Designing a minibinder against a DUF1460 protein

The site on this target, a DUF1460 domain-containing protein from Bacteroidota, posed a mixed chemical problem. A binder had to cover a greasy helix rich in phenylalanine and leucine, cross polar loops, and meet a region where aromatic and charged side chains mingled. Every structure and binding effect described here was predicted by computation, and none was measured.

Target sequence: MKSTGINTFRRFKLYGLSLFFFTFSLSFKAVSQENDKQIFDKVMKTSLPAGKAQRILKIAEYFQESPYVANTLDINPKEELVVNLRDFDCATFVESCIALGLTTDQSFETFQKNLQKLRYRGGKIEHYGSRLHYFNDWLSENERKGIIKNVSRECGGKPFVKVVDFMTAHVGKYPQLENYRALEAVRMAEVNLDKQKLFFIPKTLVSKIENYISDGDIIAITTSLKGLDVSHEGFAIRQNGRIHLLHASLDLKKVVITNEPLAEYLAKHPAQTGIMVARIAGN

The starting binder had 91 residues, arranged as two helices followed by a loop-like tail.

Starting sequence: DELILAVMKRETENMEELAKIFIKKLKLYAMFLADPDLSDEERELVLKYMRESIEMFEDAAEKFIRIMKILIDQLKGGGGDSKLPKAISEE

A model of the two together, with the target as the first chain:
């Protein structure tokens, strides 16, 4: 084979092989994300309200009947953004619906960026400890980002005084805390939570303050469990003049709106002590 | 429990589709490597891409195994309280 002819032919074949690399990567990634991308496209094609809170609530209603699946954020050995619109826990339900509602350009990439911004401190993925694990850490960080507002005090909330250290007190439940940088970050998040002035509405008072709650408000449910601020969350939705909870329900194994008003729901759960209320920041 | 079984079926179907694509691509790599005119540079490129494709499939398979373990645990009535700081308990 001639050296000059072989070199030209080799570059042409290498071009073809490079195209296969590119094509294979695109095809594999497309199949890996196909179900979530299809769900995203369906949601974005619905007639969505212009107001952020109304849009988020409409999206949340779209996901009724979606299965409840816990711990899906923990499927990767290295922390990375998990996109899952197929099933939810209470936290991923709230985050996903907000990220979708903030996405106005029909771009799946924009949705992913919004979700990462909501879920991670500074919107950056460094390790397991970069994830905003505690509700009030998540709320404080996203308030700083201008995405949400803490309105518990404005809704008539009383001082919430509790040491929040559940994760560092139960390190054995969290294999990812074997990474000392992740543990250090979670410990710092707990220290910073102790410095916050927090408010909540005791569950016996919730029925009296429903007029301060707006559709699409984020409802966080406080708990008697030692070391933990919030055990559950969802969206407020008004039905027949009363506030109900739209949430991924562990009890019912799916996304539902509670048959009973939020106040009656809380009364049925002995470990639930009250609520905190957050609101999407409007512009 | 019908909802969890439906989720398992969906995840299995997704993994089956990924496996079919991966097998098709492995057959293409074998075809390129069988070319008697394949240069050393071309052989190295095909082997590099093949290794990368195997790593991508291994990653997908590991994720699939992890999600199946989560779903099996949830069928056994676990999973709800294991990650409490994620606000996934209604207790």
């Amino acid at each position: 084979m001639k050296s000059t002819g072989i070199n030209t032919f080799r570059r042409f074949k290498l071009y073809g092989l490079s195209l296969f690399f590119f094509t294979f990567s695109l095809s594999f990634k497309a199949v890996s994300q196909e179900n979530d991308k299809q769900i995203f496209d369906k949601v974005m094609k619905t007639s969505l309200p212009a107001g952020k809170a109304q849009r988020i609530l409409k999206i949340a209603e779209y996901f009724q009947e979606s299965p409840y699946v816990a711990n899906t954020l923990d499927i990767n050995p290295k922390e990375e953004l998990v996109v899952n619109l197929r099933d939810f826990d209470c936290a991923t339900f709230v985050e996903s619906c907000i990220a979708l509602g903030l996405t106005t350009d029909q771009s799946f990439e924009t949705f992913q960026k919004n979700l990462q911004k909501l879920r991670y401190r500074g919107g950056k993925i460094e390790h397991y400890g970069s994830r905003l694990h505690y509700f009030n850490d998540w709320l404080s960080e996203n308030e700083r980002k201008g995405i949400i507002k803490n309105v518990s005090r404005e809704c008539g909330g009383k001082p919430f005084v509790k040491v929040v250290d559940f994760m560092t007190a139960h390190v054995g439940k969290y294999p990812q805390l074997e990474n000392y940088r992740a543990l250090e970050a979670v410990r710092m998040a707990e220290v910073n939570l102790d410095k916050q002035k927090l408010f909540f509405i005791p569950k016996t008072l919730v029925s009296k303050i429903e007029n301060y709650i707006s559709d699409g408000d984020i409802i966080a449910i406080t708990t008697s469990l030692k070391g933990l601020d919030v055990s559950h969350e969802g969206f407020a939705i008004r039905q027949n003049g009363r506030i109900h909870l739209l949430h991924a329900s562990l009890d019912l194994k799916k996304v539902v709106i509670t048959n009973e008003p939020l106040a009656e729901y809380l009364a049925k759960h002995p470990a639930q002590t009250g609520i905190m209320v957050a609101r999407i920041a409007g512009n | 429990d019908e909802l969890i079984l439906a989720v398992m079926k969906r995840e299995t179907e997704n993994m089956e589709e990924l496996a079919k694509i991966f097998i098709k691509k492995l057959k293409l790599y074998a075809m390129f490597l069988a070319d008697p005119d394949l240069s050393d540079e071309e052989r190295e490129l095909v082997l590099k891409y093949m290794r990368e494709s195997i790593e991508m499939f291994e990653d997908a398979a590991e994720k699939f195994i992890r999600i199946m373990k989560i779903l099996i645990d949830q069928l056994k009535g676990g999973g709800g309280d294991s990650k409490l700081p994620k606000a996934i308990s209604e207790e």

Each variant was built on the current lead, initially this starting design, and compared with it. Substitutions always refer to the binder.

Phe32→Trp enlarged a ring in the first helix that lay against target Leu17. It was predicted to be harmful and was dropped. Tryptophan kept that contact and reached target Lys13, but binder Lys63 and Ser89 lost hydrogen bonds, so the bulkier ring may have disturbed the fit elsewhere.

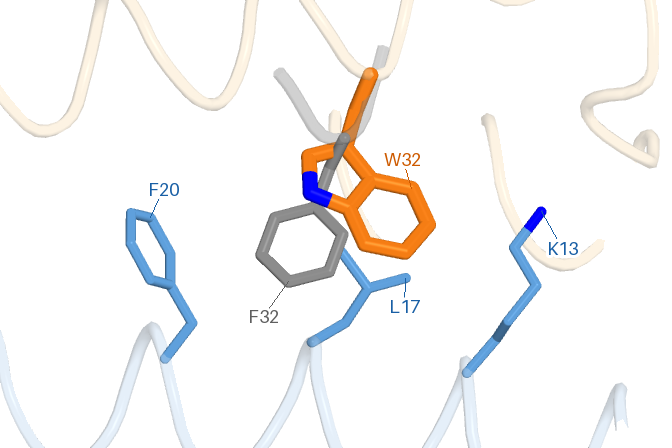
Phe32→Trp, with the old side chain in gray, the new one in orange, and target Lys13, Leu17 and Phe20 in blue. The close-ups each come from a single predicted structure, whose polar contacts are dashed; the description keeps to bonds found in a majority of the models.

In the tail, Ala87→Ser added a hydroxyl to a residue resting on target His232. The change was predicted to be harmless but offered no gain, so alanine stayed. Serine only grazed target Tyr68, Asn71 and Asp89, apparently finding no hydrogen-bond partner.

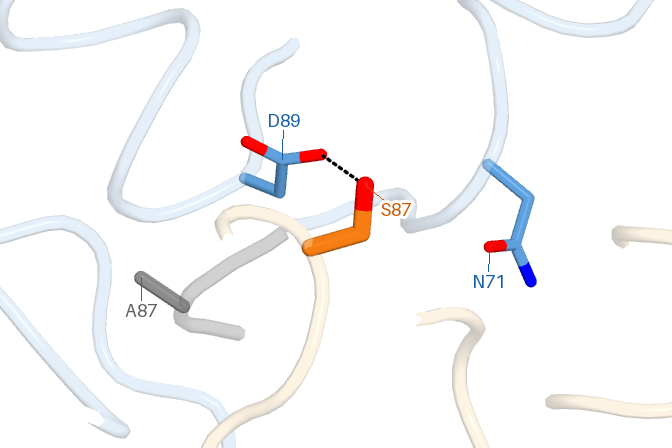
Ala87→Ser near target Asn71 and Asp89, with the old binder laid onto the new pose.

Glu90→Lys reversed a tail charge that lightly touched target His269 and Gln272. This was predicted to be harmful. The binder shifted, leaving lysine in faint contact around target His133 and Glu233, while binder Pro85 came away from target Tyr134, Met167 and Tyr174. That lost packing probably contributed.

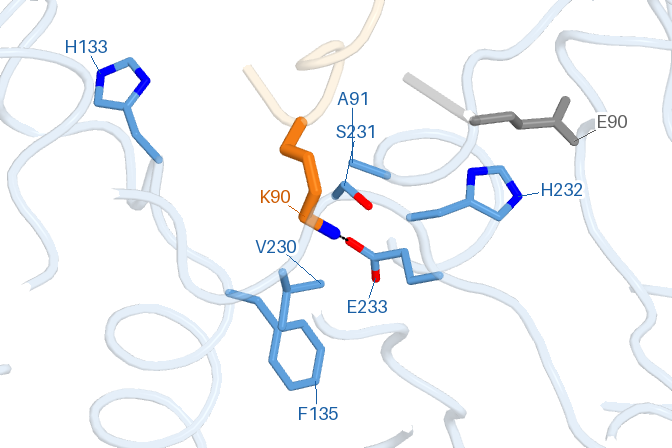
Glu90→Lys near target Ala91, His133, Phe135 and Glu233, with the old binder laid onto the new pose.

Early in the first helix, Leu3→Glu replaced a side chain nestled against target Pro67, Lys253 and Lys254. The prediction was a harmful one. Glutamate retained only the proline contact and formed no salt bridge, suggesting that those lysines had served leucine as a packing surface.

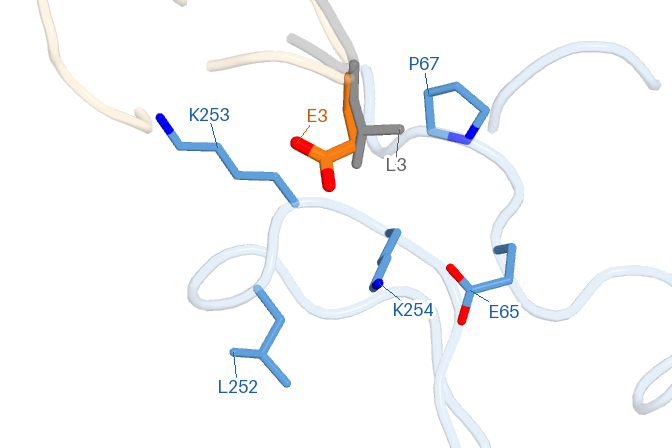
Leu3→Glu beside target Pro67, Lys253 and Lys254.

Arg66→Phe altered a second-helix residue lying on target Ile75 and Pro77. It was predicted to be neutral and was not kept. The ring settled on target Asp74 and Ile75, while binder Lys63 lost its salt bridge to target Glu80. Gains and losses may have cancelled.

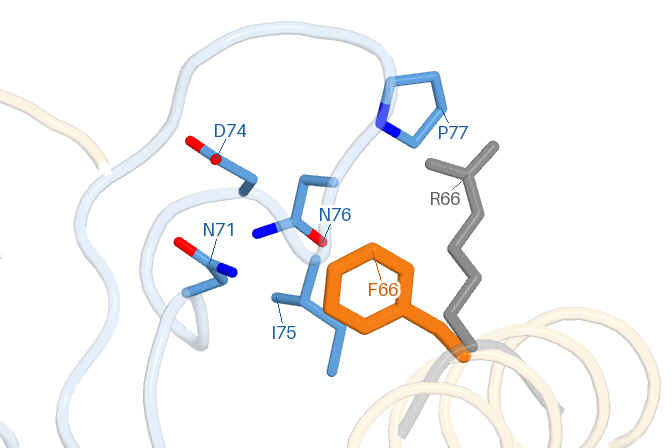
Arg66→Phe with target Asp74, Ile75 and Pro77.

Leu28→Ile moved the branch point of a first-helix side chain touching target Phe20. Predicted to be harmless, it left the current lead in place. Isoleucine met the same ring, which seemed to accept either hydrophobic shape.

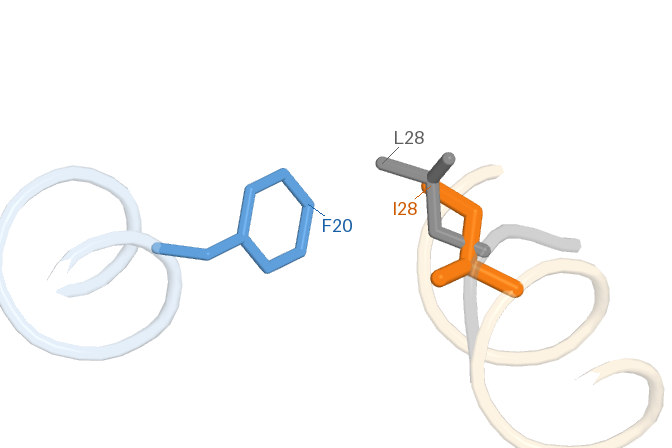
Leu28→Ile next to target Phe20.

Lys83→Ser shortened a tail residue that leaned on target Asn71. The predicted effect was neutral, and lysine remained. Serine touched target Phe166 and hydrogen-bonded to target Lys173 and, through its backbone, Tyr174. The contacts did not explain why this brought no benefit.

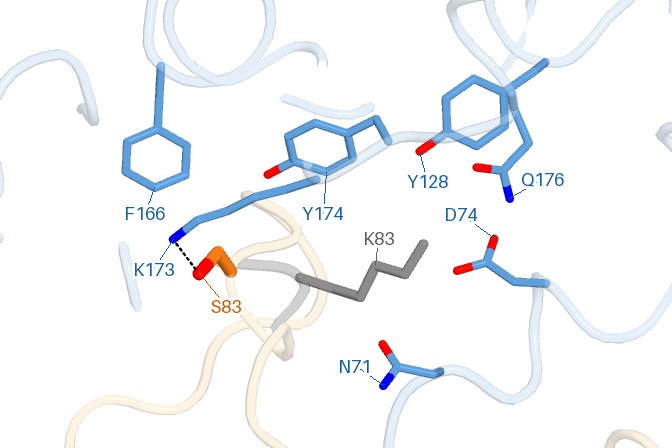
Lys83→Ser among target Asn71, Phe166, Lys173 and Tyr174.

Lys63→Asn + Ser82→Glu changed the second helix and tail together. Binder Lys63 had a hydrogen bond to target Asn76 and a salt bridge to target Glu80, while binder Ser82 brushed target Lys173 and Tyr174. The pair was predicted to be very harmful. No reliable bound arrangement emerged, and although losing the lysine's polar contacts was a plausible cause, neither substitution could be singled out.

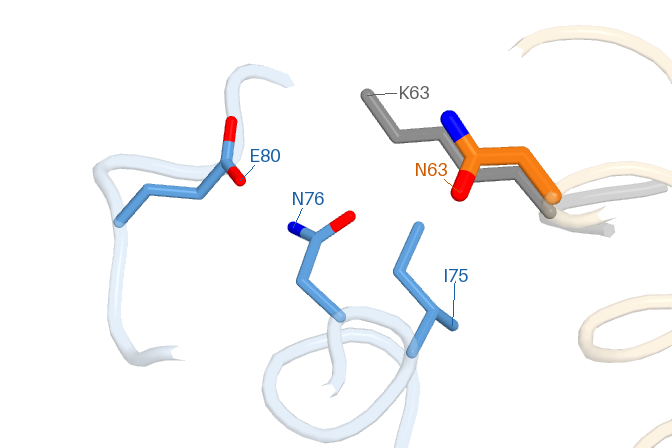
Lys63→Asn with target Ile75, Asn76 and Glu80.

Lys86→Arg exchanged one positive tail residue for another, where lysine had only skimmed target Cys90, Ala91 and His133. It was predicted to be helpful, and this variant became the current lead. Arginine fitted against target Ala91, His133, Phe135 and Trp138 and formed salt bridges with target Glu95 and Glu233. It also hydrogen-bonded to the backbone of target Leu132, while its own backbone paired with that of target His232. Its flat guanidinium group, which can lie against rings and donate hydrogen bonds in several directions, probably suited this aromatic, acidic pocket better than lysine's amine.

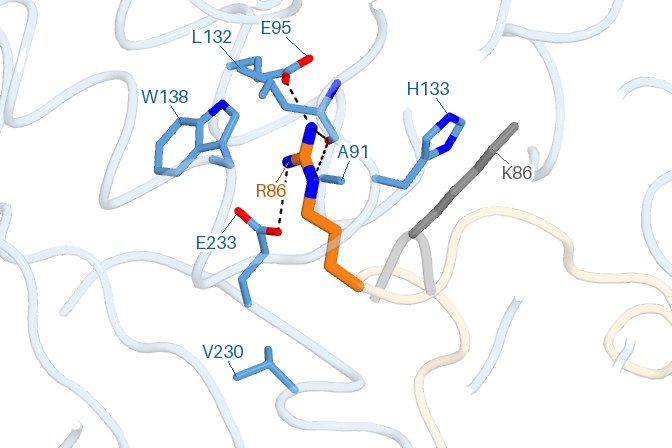
Lys86→Arg among target Glu95, Leu132, His133, Trp138 and Glu233.

Gln74→Glu put an acid in place of a second-helix amide that hydrogen-bonded to the backbone of target Tyr68 and Ala70. The substitution was predicted to be severely harmful, and the binder could no longer be placed with confidence. Glutamate has nearly the same shape but lacks the amide's hydrogen-bond donor, so it likely could not satisfy that backbone.

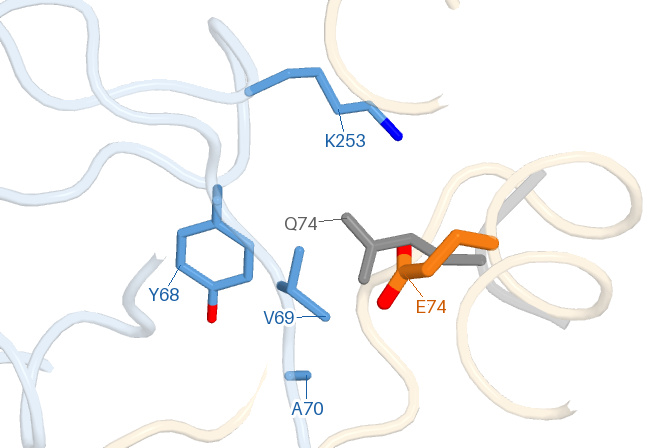
Gln74→Glu beside target Tyr68, Val69 and Ala70.

Arg10→Glu reversed a charge in the first helix. The binder's arginine had formed a salt bridge with target Asp87 while pressing against the target's own, like-charged Arg86. The reversal was predicted to be harmful. Glutamate hydrogen-bonded to target Asn35 and did not pair with target Arg86, so relief from repulsion apparently failed to repay the lost contacts.

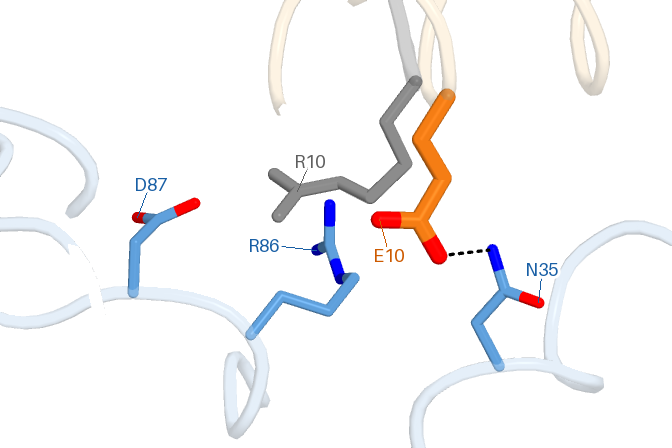
Binder Arg10→Glu with target Asn35, Arg86 and Asp87.

Lys25→Tyr introduced a ring where the first helix touched target Phe24. Predicted to be helpful, it joined Arg86 in the current lead. Tyrosine spread across target Phe20, Thr23 and Phe24 and hydrogen-bonded to the threonine, and binder Tyr29 also came to rest on target Phe20. An aromatic face probably covered this greasy stretch better than a flexible, charged chain.

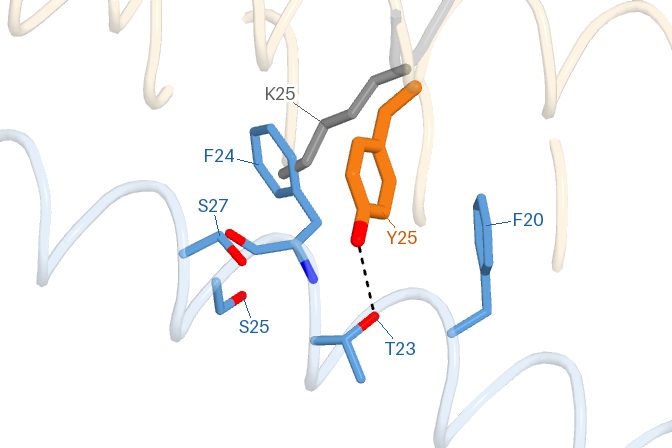
Lys25→Tyr alongside target Phe20, Thr23 and Phe24.

Ala60→Leu added bulk where the second helix met target Phe28. The predicted effect was harmful. Leucine found no additional partner, and binder Arg10, Asn14 and Ile21 lost contacts along the target helix. The larger side chain may have nudged the binder's first helix out of position.

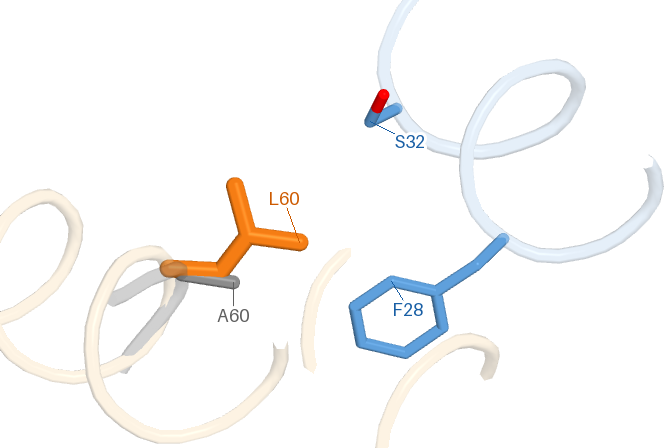
Ala60→Leu near target Phe28 and Ser32.

Glu42→Tyr + Lys63→Asn removed charges from the second helix. Binder Glu42 had lain against target Lys13, Leu14 and Leu17, forming a salt bridge with the lysine, and binder Lys63 still engaged target Asn76 and Glu80. Together the substitutions were predicted to be harmful. Tyrosine contacted target Arg10, Lys13 and Leu14 and hydrogen-bonded to that arginine's backbone, while asparagine scarcely reached target Ile75 and Asn76. Losing the salt bridge at either position could have been responsible.

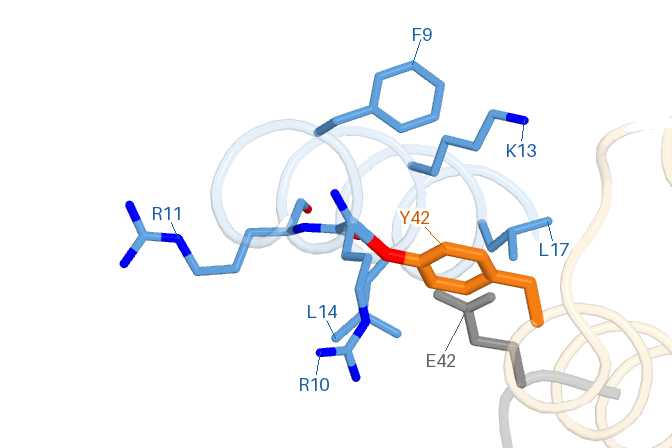
Glu42→Tyr with target Arg10, Lys13, Leu14 and Leu17.

Glu17→Lys + Lys83→Leu paired a first-helix change with one in the tail. Binder Glu17 had just grazed target Val31. Binder Lys83 now lay on target Lys173 and Tyr174, with its backbone hydrogen-bonded to target Asn71 and Tyr174. The combination was predicted to be helpful, and both substitutions entered the current lead. The new lysine rested on target Val31 and formed a salt bridge with target Glu34, while leucine preserved the backbone bonds and the tyrosine contact. The benefit could have come from the new charge pair, from removing a positive charge beside target Lys173, or from both.

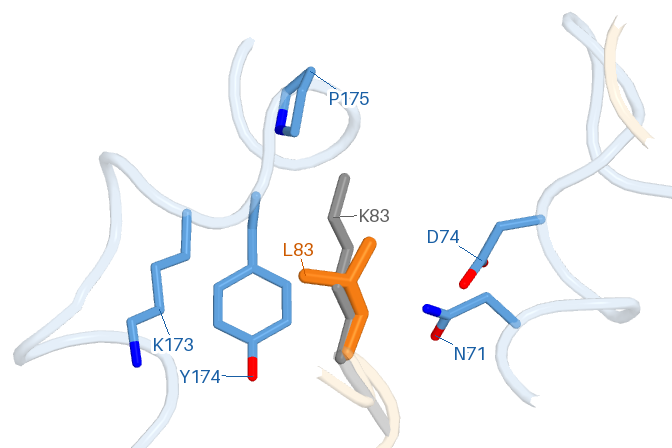
Lys83→Leu near target Asn71, Lys173 and Tyr174.

Tyr49→Met removed a second-helix ring that covered target Leu17, Ser18 and Phe21 and hydrogen-bonded to the serine. It was predicted to be harmless, though no improvement, and tyrosine stayed. Methionine still touched target Leu17 and Phe21, suggesting that hydrophobic cover mattered more here than the hydrogen bond.

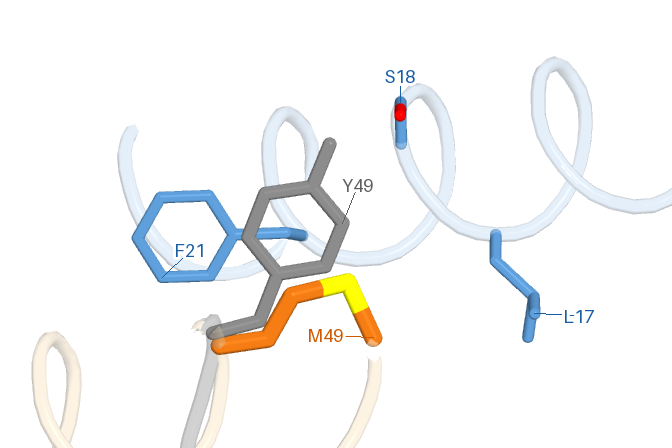
Tyr49→Met beside target Leu17, Ser18 and Phe21.

Pro85→Glu replaced a rigid tail residue seated on target His133, Tyr134 and Met167. This was predicted to be harmful. Glutamate lost the methionine contact, and neighboring binder Arg86 lost its backbone hydrogen bond to target His232. Proline may have both supplied a nonpolar surface and held the tail in shape.

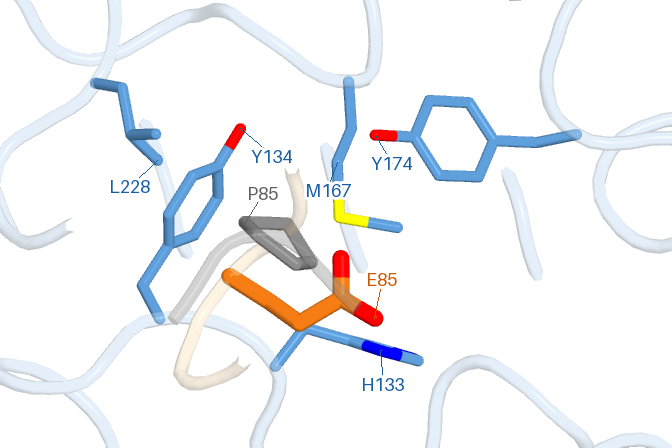
Pro85→Glu among target His133, Tyr134 and Met167.

The best design overall carried Glu17→Lys + Lys25→Tyr + Lys83→Leu + Lys86→Arg. It was predicted to be far better than the start, and its interface was modelled with confidence.

Final sequence: DELILAVMKRETENMEKLAKIFIKYLKLYAMFLADPDLSDEERELVLKYMRESIEMFEDAAEKFIRIMKILIDQLKGGGGDSLLPRAISEE

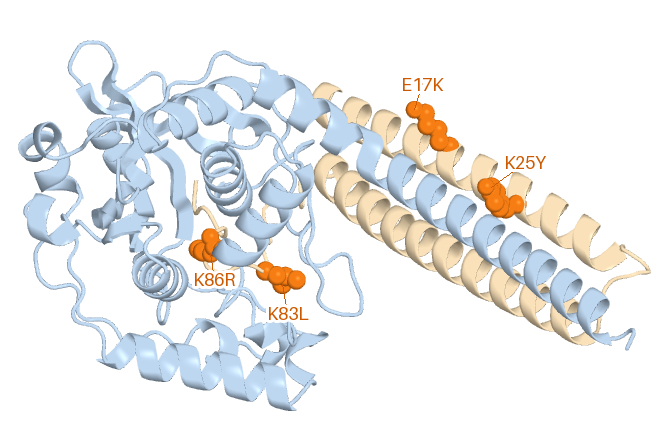
The whole final complex, with the target in pale blue, the binder in pale orange, and side chains that differ from the start as orange spheres.

Along the target's greasy helix, the predictions favored hydrophobic cover of a fitting size. Binder position 25 did better with tyrosine, whose packing persisted in the final model although its hydrogen bond did not. Binder positions 28 and 49 tolerated another hydrophobic side chain, whereas extra bulk at 32 and 60 was disfavored. Against the target's loops, the predictions favored leucine at binder position 3, arginine at 10 and especially the glutamine amide at 74. In the binder's tail, they favored proline at 85 followed by arginine at 86, reaching into the aromatic, acidic pocket.

Binder Lys17 and Leu83 were supported only as a pair, and the case for keeping the salt bridges of binder Glu42 and Lys63 also rested on combined substitutions. The clearest things the predictions argued against were glutamate at binder positions 3, 10, 74 and 85, and lysine at 90.